Side-chain changes in a minibinder against a DUF4240 domain protein

The starting design is a helical minibinder of 86 residues, and its target is a DUF4240 domain-containing protein from Pseudonocardiaceae.

Target sequence: MPVESLDWLRADPERWAHVDYVRGVDDDGVPGDVNRSTRELVLGMLARDHLPDDAELVRYLLRQEIAAHEASWGYGDSLGAAALLLVDCGAVEDVWLVWQAKNANVDTFIGIDRELLFGAGVAETLEFVRASDHRDRDELLEYVNDGVPTEEDIRALLGWLREYHRF

Starting design: MKEKYKNLPPEIVSLLARAMRLLKEKGYLMKGLDAEDQVDIIYDRMEEEGLSDEEIVEALEEIVEKLEKGEPVDTAEIIERQKRKR

Computed backbone of the complex, before any changes:
Amino acid sequence: MPVESLDWLRADPERWAHVDYVRGVDDDGVPGDVNRSTRELVLGMLARDHLPDDAELVRYLLRQEIAAHEASWGYGDSLGAAALLLVDCGAVEDVWLVWQAKNANVDTFIGIDRELLFGAGVAETLEFVRASDHRDRDELLEYVNDGVPTEEDIRALLGWLREYHRF
Amino acid sequence: MKEKYKNLPPEIVSLLARAMRLLKEKGYLMKGLDAEDQVDIIYDRMEEEGLSDEEIVEALEEIVEKLEKGEPVDTAEIIERQKRKR
Repeated sequence: MPVESLDWLRADPERWAHVDYVRGVDDDGVPGDVNRSTRELVLGMLARDHLPDDAELVRYLLRQEIAAHEASWGYGDSLGAAALLLVDCGAVEDVWLVWQAKNANVDTFIGIDRELLFGAGVAETLEFVRASDHRDRDELLEYVNDGVPTEEDIRALLGWLREYHRF
Repeated sequence: MKEKYKNLPPEIVSLLARAMRLLKEKGYLMKGLDAEDQVDIIYDRMEEEGLSDEEIVEALEEIVEKLEKGEPVDTAEIIERQKRKR
């Protein structure tokens, strides 16, 4: 069954399996991500009409995009859109999922900007990360040590990304 | 520069060097990789996919342009697009 609407997905988390990363073969026999187009559709609908309560659905979508990109090469617009949506949800704890997305492959490391890690605020994110016992705490702090972005840098990036992804 | 690049066309060597510089300057290096390592991963994939020297030049030009502009790089799509031109 194709995804009919965001409200259909919101109503029942068991329906989120329609956006799962599934390795399969398309109609031309090419190996790939069977539900990629479905995730793109859902992410596009969320870009136009996401709600605060959509955070768990957005986390789910981003995890599927991460799995797809860990299994492949490249950087798809859907990964960037999912990361931006999650940043828009505003929970500082999601810095770890954005970090995981950034580290999915060499192209995603380039594609997910450093500024996106700070979407909930520079000081707020650094305070949270420094207090965290996450296994990647020291790695993230070392990565940003030579270039903590300004709040203006973050605002500019988010503005550009929202326009790019048609928010 | 790695010795395996010694016999490549100068245009390819120049583009690889420019990509390395941009990756370093822009903070795009994954932990545990230097700029040569990351570019080597990209270059080796182009060879594995059977791209000609001309196709590699075109792909690297697009990659360098995107790096300069701060735009996302999708190496898999760039390589696939070269193969579709055939």

The binder sits against a helical stretch of the target from N103 to I110. Binder residues L23, Y28 and L67 gather around target I110, while M30 lies against N103, N105, V106 and F109. Nearby, binder I41, R45 and A76 touch target W73, and binder D74 and T75 make hydrogen bonds. All structures and binding outcomes here are computational estimates, and none has been measured. Each new design is made from the current lead, initially the starting design, and compared with it.

1. The first design changes Q to M at position 38, in helix 2, where the glutamine touches target V106. Relative to the current lead, it is predicted to bind worse. The methionine reaches target I110 instead, and binder L67 loses contact with that residue. Extra hydrophobicity here may disturb the existing packing.

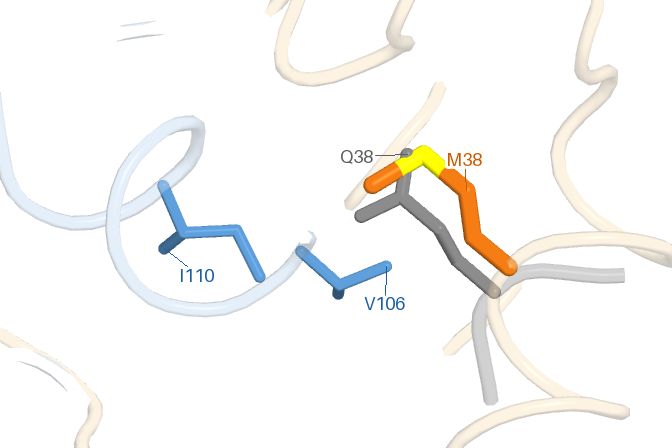
Q to M at position 38 with target V106 and I110; close-ups show old side chains in gray, new ones in orange and target residues in blue. Throughout, dashed lines are the polar contacts of just the one model drawn; only those that persist from model to model count as bonds in the text.

2. R becomes K at position 45, in helix 2, where the arginine rests on target W73. The predicted effect is to strengthen binding, and this design becomes the current lead. Lysine also rests on W73. Both side chains can offer an aromatic ring a positive charge and an aliphatic stem, so the contacts do not explain the gain.

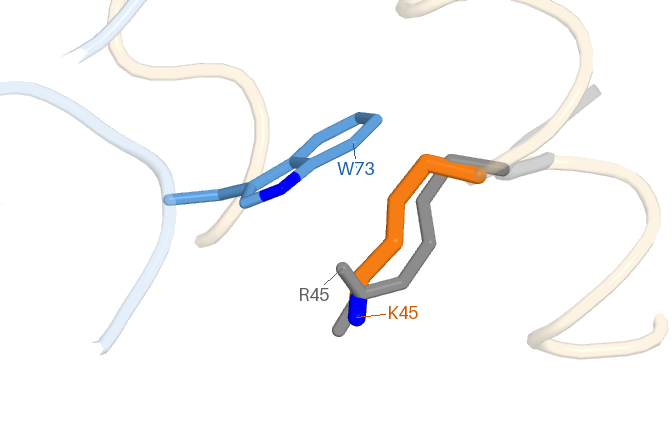
R to K at position 45, with target W73.

3. Three changes come together: L to F at position 29, K to L at position 45 and T to Y at position 75. The loop leucine grazes target F109, the lysine touches W73, and the threonine touches W73 and hydrogen-bonds to D107. With these included, the binder is expected to fall far short of the current lead. No reliable binding mode emerges. Tyrosine may be too large to preserve the bonds to D107, but no single change can be blamed.

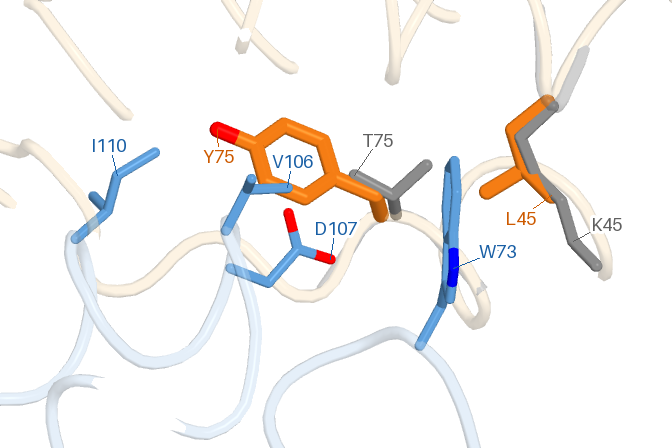
T to Y at position 75 and K to L at position 45, overlaid on the earlier pose, with target W73, V106, D107 and I110.

4. This design combines K to R at position 45, T to S at position 75 and E to A at position 80. The lysine meets target W73, the threonine meets W73 and D107, and the glutamate, in helix 4, has no lasting target contact. Together the changes tighten predicted binding, and all are carried forward. Arginine rests on W73 again, and alanine makes no steady contact. Serine gives up W73 but keeps both backbone and side-chain hydrogen bonds to D107, as suits a small hydroxyl residue near a helix start. Since arginine merely restores the original residue, the gain probably comes from position 75, position 80 or both.

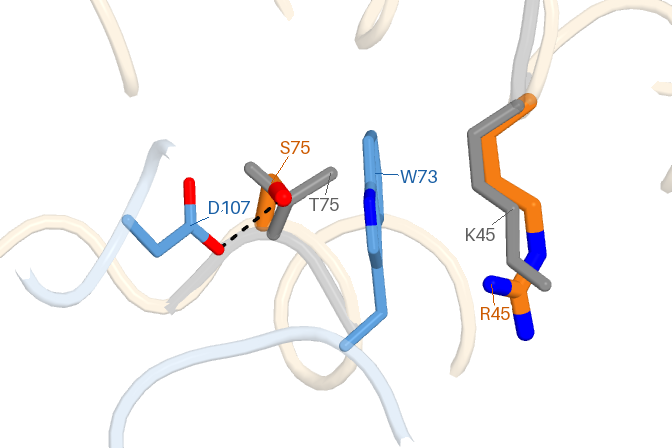
T to S at position 75 and K to R at position 45, with target W73 and D107.

5. L becomes M at position 23, in helix 1, where the leucine lies against target I110. The design is predicted to bind far worse than the current lead. Methionine still reaches I110, and binder I42 gains a contact with V106, so no lost contact accounts for the drop. Branched leucine may simply fit better than a flexible, unbranched chain.

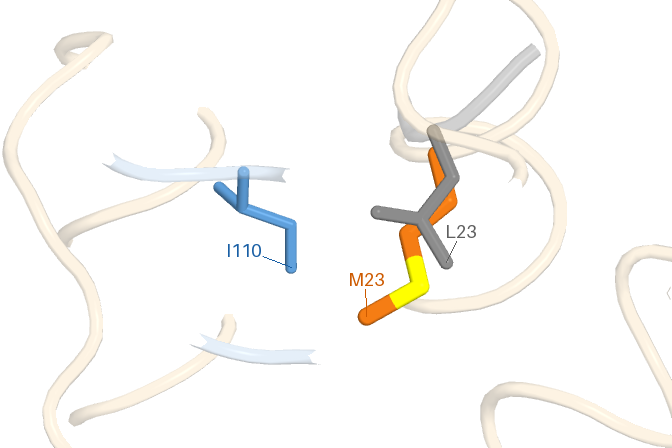
L to M at position 23, with target I110.

6. G becomes Y at position 27, a loop site whose backbone hydrogen-bonds to target Y143. The change strengthens modelled binding and joins the current lead. Tyrosine keeps that bond and adds packing against target R114, Y143 and D146. Its broad ring and polar tip probably suit this mixed aromatic and charged patch, which glycine cannot cover.

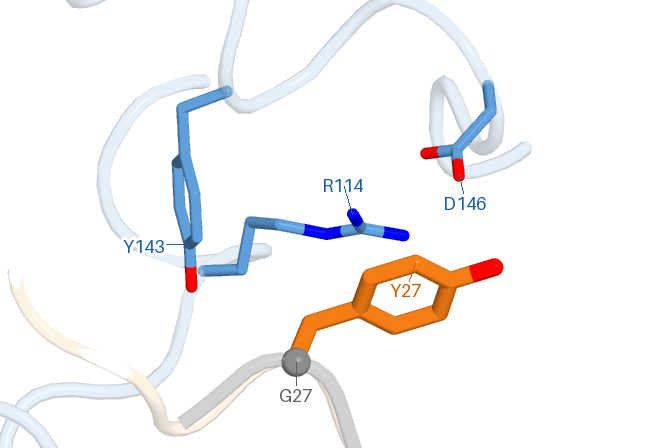
G to Y at position 27, with target R114, Y143 and D146.

7. D becomes N at position 74. This loop aspartate touches target G74 and Y75, hydrogen-bonds to the Y75 backbone and sits near the like-charged D107. With asparagine, the binder is expected to underperform the current lead by a wide margin. The packing and hydrogen bond survive and the apparent repulsion is gone, so the contacts leave the loss unexplained. The carboxylate may be a better acceptor, or may stabilize the start of the binder's helix 4.

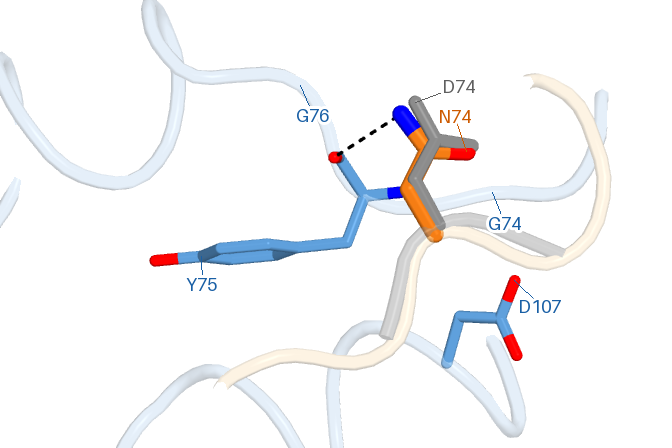
D to N at position 74, with target G74, Y75, G76 and D107.

8. Q to M at position 38 returns in the newer background, where the glutamine still touches target V106. The change greatly loosens predicted binding. Methionine keeps the V106 contact, but binder Y27 parts from target Y143 and binder K31 from E139, while binder E71 and P72 reach target W160 and Y164. This suggests an unfavorable shift of the whole binder.

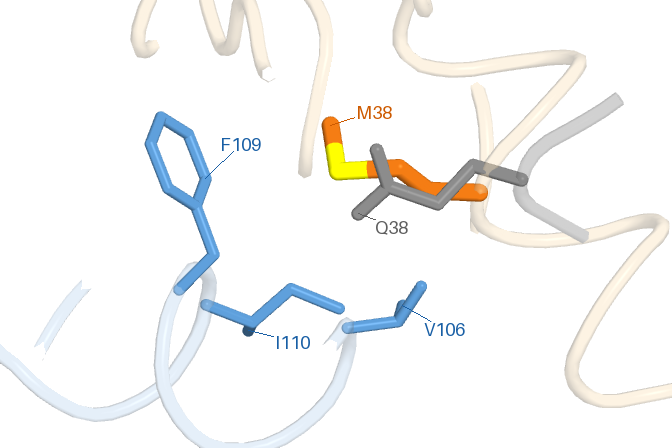
Q to M at position 38, with target V106, F109 and I110.

9. M becomes D at position 30, the loop residue that spans target N103, N105, V106 and F109. Relative to the current lead, computed binding is far worse. The model finds no dependable placement for the binder. A short, charged side chain is probably a poor partner for the nonpolar V106 and F109.

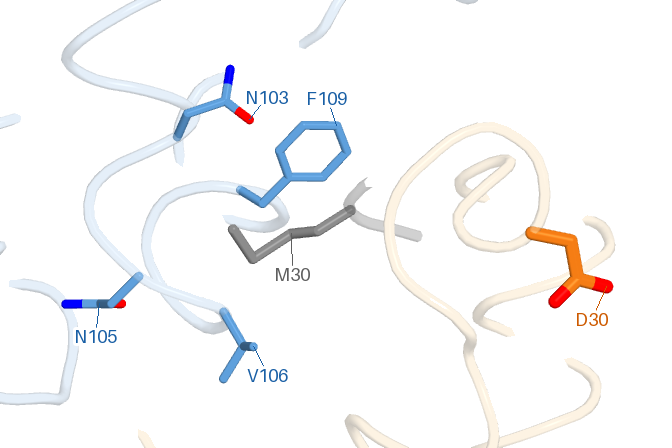
M to D at position 30, overlaid on the earlier pose, with target N103, N105, V106 and F109.

10. D becomes T at position 74, replacing the aspartate that touches target G74 and bonds to the Y75 backbone. The predicted effect is to weaken binding severely, and the position of the binder becomes uncertain. Threonine, like asparagine, is polar but neutral, which suggests that this site depends on the carboxylate.

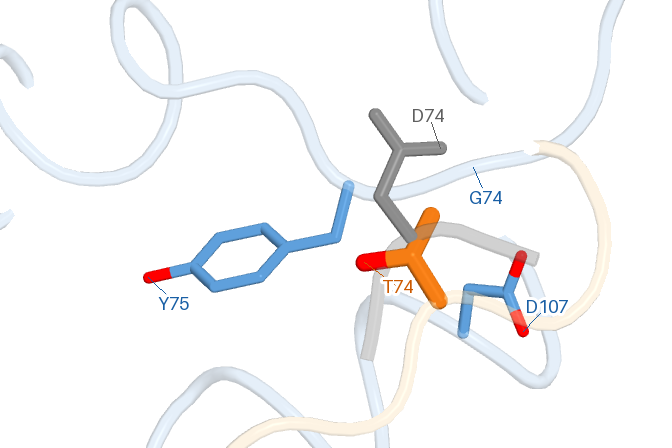
D to T at position 74, with target G74, Y75 and D107.

11. M becomes E at position 30, again replacing the side chain that covers target N103, N105, V106 and F109. With glutamate, the binder is expected to trail far behind the current lead. No convincing complex forms in the model. Glutamate has nearly the reach of methionine, so length alone seems insufficient, and burying a charge is the likely cost.

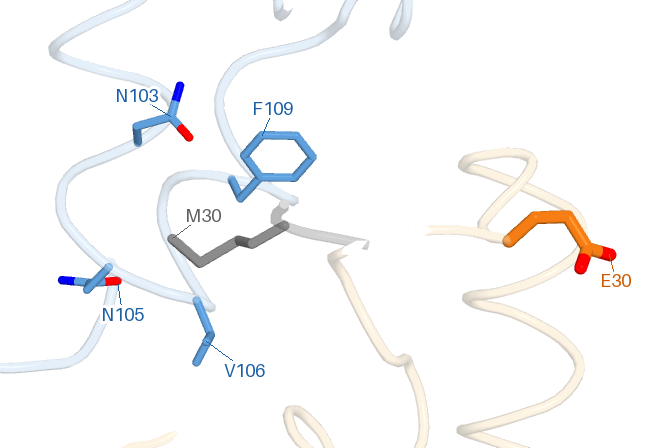
M to E at position 30, overlaid on the earlier pose, with target N103, N105, V106 and F109.

12. M becomes I at position 20, a helix 1 site with no persistent target contact. The change sharply loosens predicted binding. Isoleucine also stays off the target, yet binder Y27 no longer packs against Y143. The effect is presumably indirect, perhaps because a β-branched residue alters the helix that supports the loop.

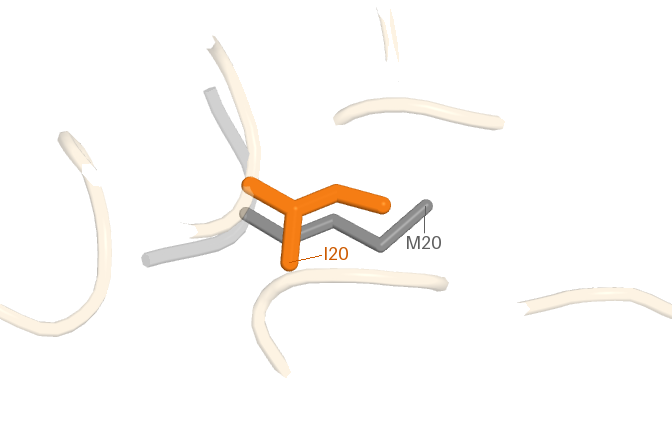
M to I at position 20, with no target residue near enough to draw.

13. Y becomes H at position 28, where the loop tyrosine lies against target I110. The design is predicted to bind far worse than the current lead. Histidine leaves I110 and hydrogen-bonds to target R114 and D146, while binder Y27 moves from R114 and Y143 onto I110. The new bonds apparently do not repay the disturbed aromatic packing.

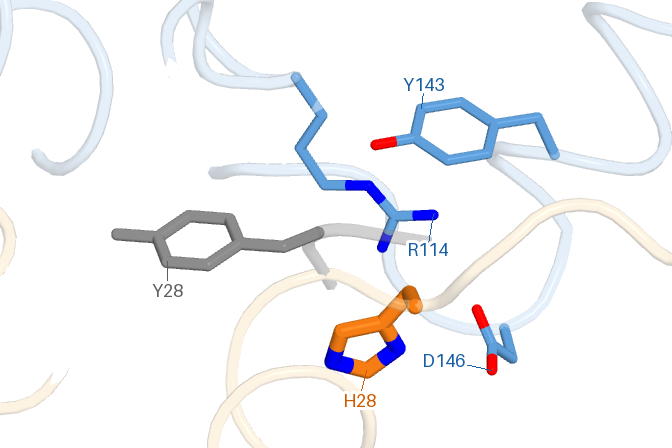
Y to H at position 28, with the old binder overlaid on the new pose and target R114, Y143 and D146.

14. Y becomes R at position 28, again removing the ring from target I110. Modelled binding weakens greatly. Arginine touches I110, bonds to its backbone and forms a salt bridge with target D113, but also approaches the positive K102. Binder L67 loses I110, and S75 loses its backbone bond to D107. As with histidine, polar contacts seem a poor substitute for the tyrosine ring.

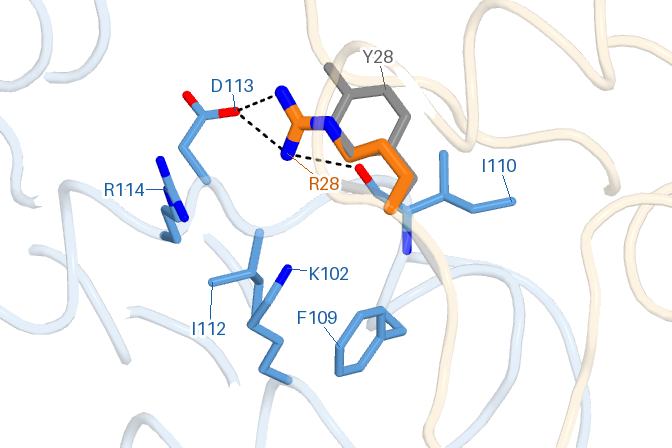
Y to R at position 28, with target K102, F109, I110, I112, D113 and R114.

15. M becomes Y at position 30, in the site formed by target N103, N105, V106 and F109. With tyrosine, the binder is expected to fall well below the current lead. The ring touches the same residues, but binder Y27 loses R114 and Y143, and P72 reaches target W160 and Y164. A rigid, bulky ring probably fits only by displacing the binder.

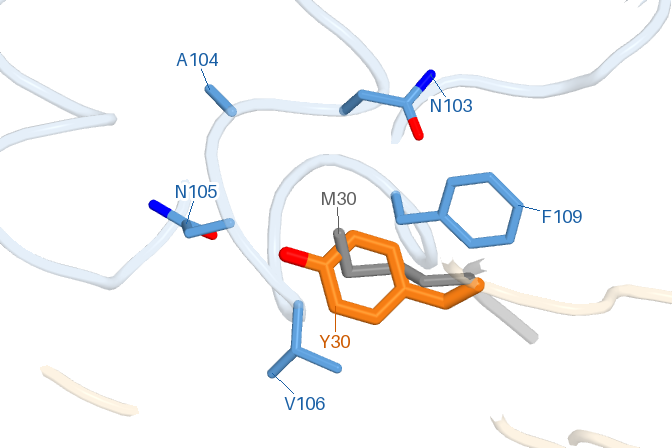
M to Y at position 30, with target N103, A104, N105, V106 and F109.

16. This design combines Y to G at position 27, L to K at position 33 and Q to M at position 38. The tyrosine covers target R114, Y143 and D146, the loop leucine brushes V106, and the glutamine touches V106. Together the changes greatly loosen predicted binding. Glycine keeps only the backbone bond to Y143, lysine makes no steady contact, and methionine touches V106 and F109, while binder L67 loses I110. The result agrees with the earlier designs at positions 27 and 38, but leaves the part played by lysine unknown.

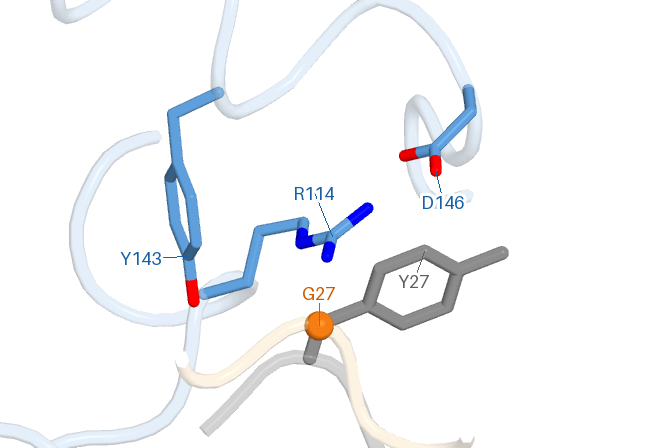
Y to G at position 27, with target R114, Y143 and D146.

The best design overall is design 6, which has a confidently modelled interface and is predicted to bind far better than the start. It carries G to Y at position 27, T to S at position 75 and E to A at position 80.

Final design: MKEKYKNLPPEIVSLLARAMRLLKEKYYLMKGLDAEDQVDIIYDRMEEEGLSDEEIVEALEEIVEKLEKGEPVDSAEIIARQKRKR

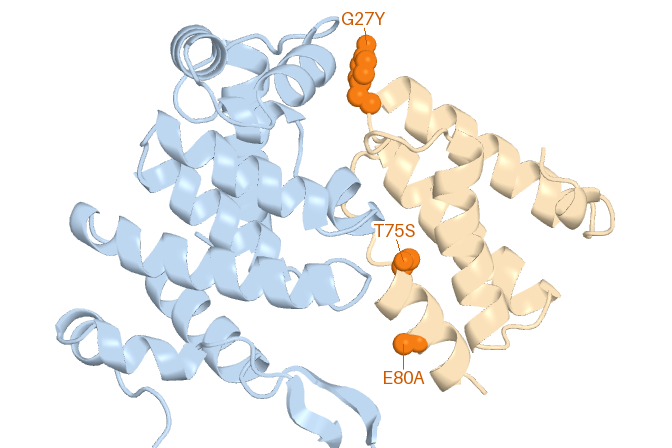
The final complex, with the target in pale blue, the binder in pale orange and side chains that differ from the start as orange spheres.

For this target, the predictions favor close packing around V106, F109 and I110, supplied by the binder's branched L23, aromatic Y28 and flexible, uncharged M30, with glutamine rather than methionine at position 38. They favor tyrosine at position 27 to cover target R114, Y143 and D146. At the other end, they favor aspartate at position 74 despite the nearby target D107, a small hydroxyl residue at position 75 to bond with D107, and a long basic side chain at position 45 against W73. They disfavor acidic or bulky aromatic residues at position 30, histidine or arginine at position 28, neutral replacements at position 74, and isoleucine for the supporting M20, even though it lies outside the interface.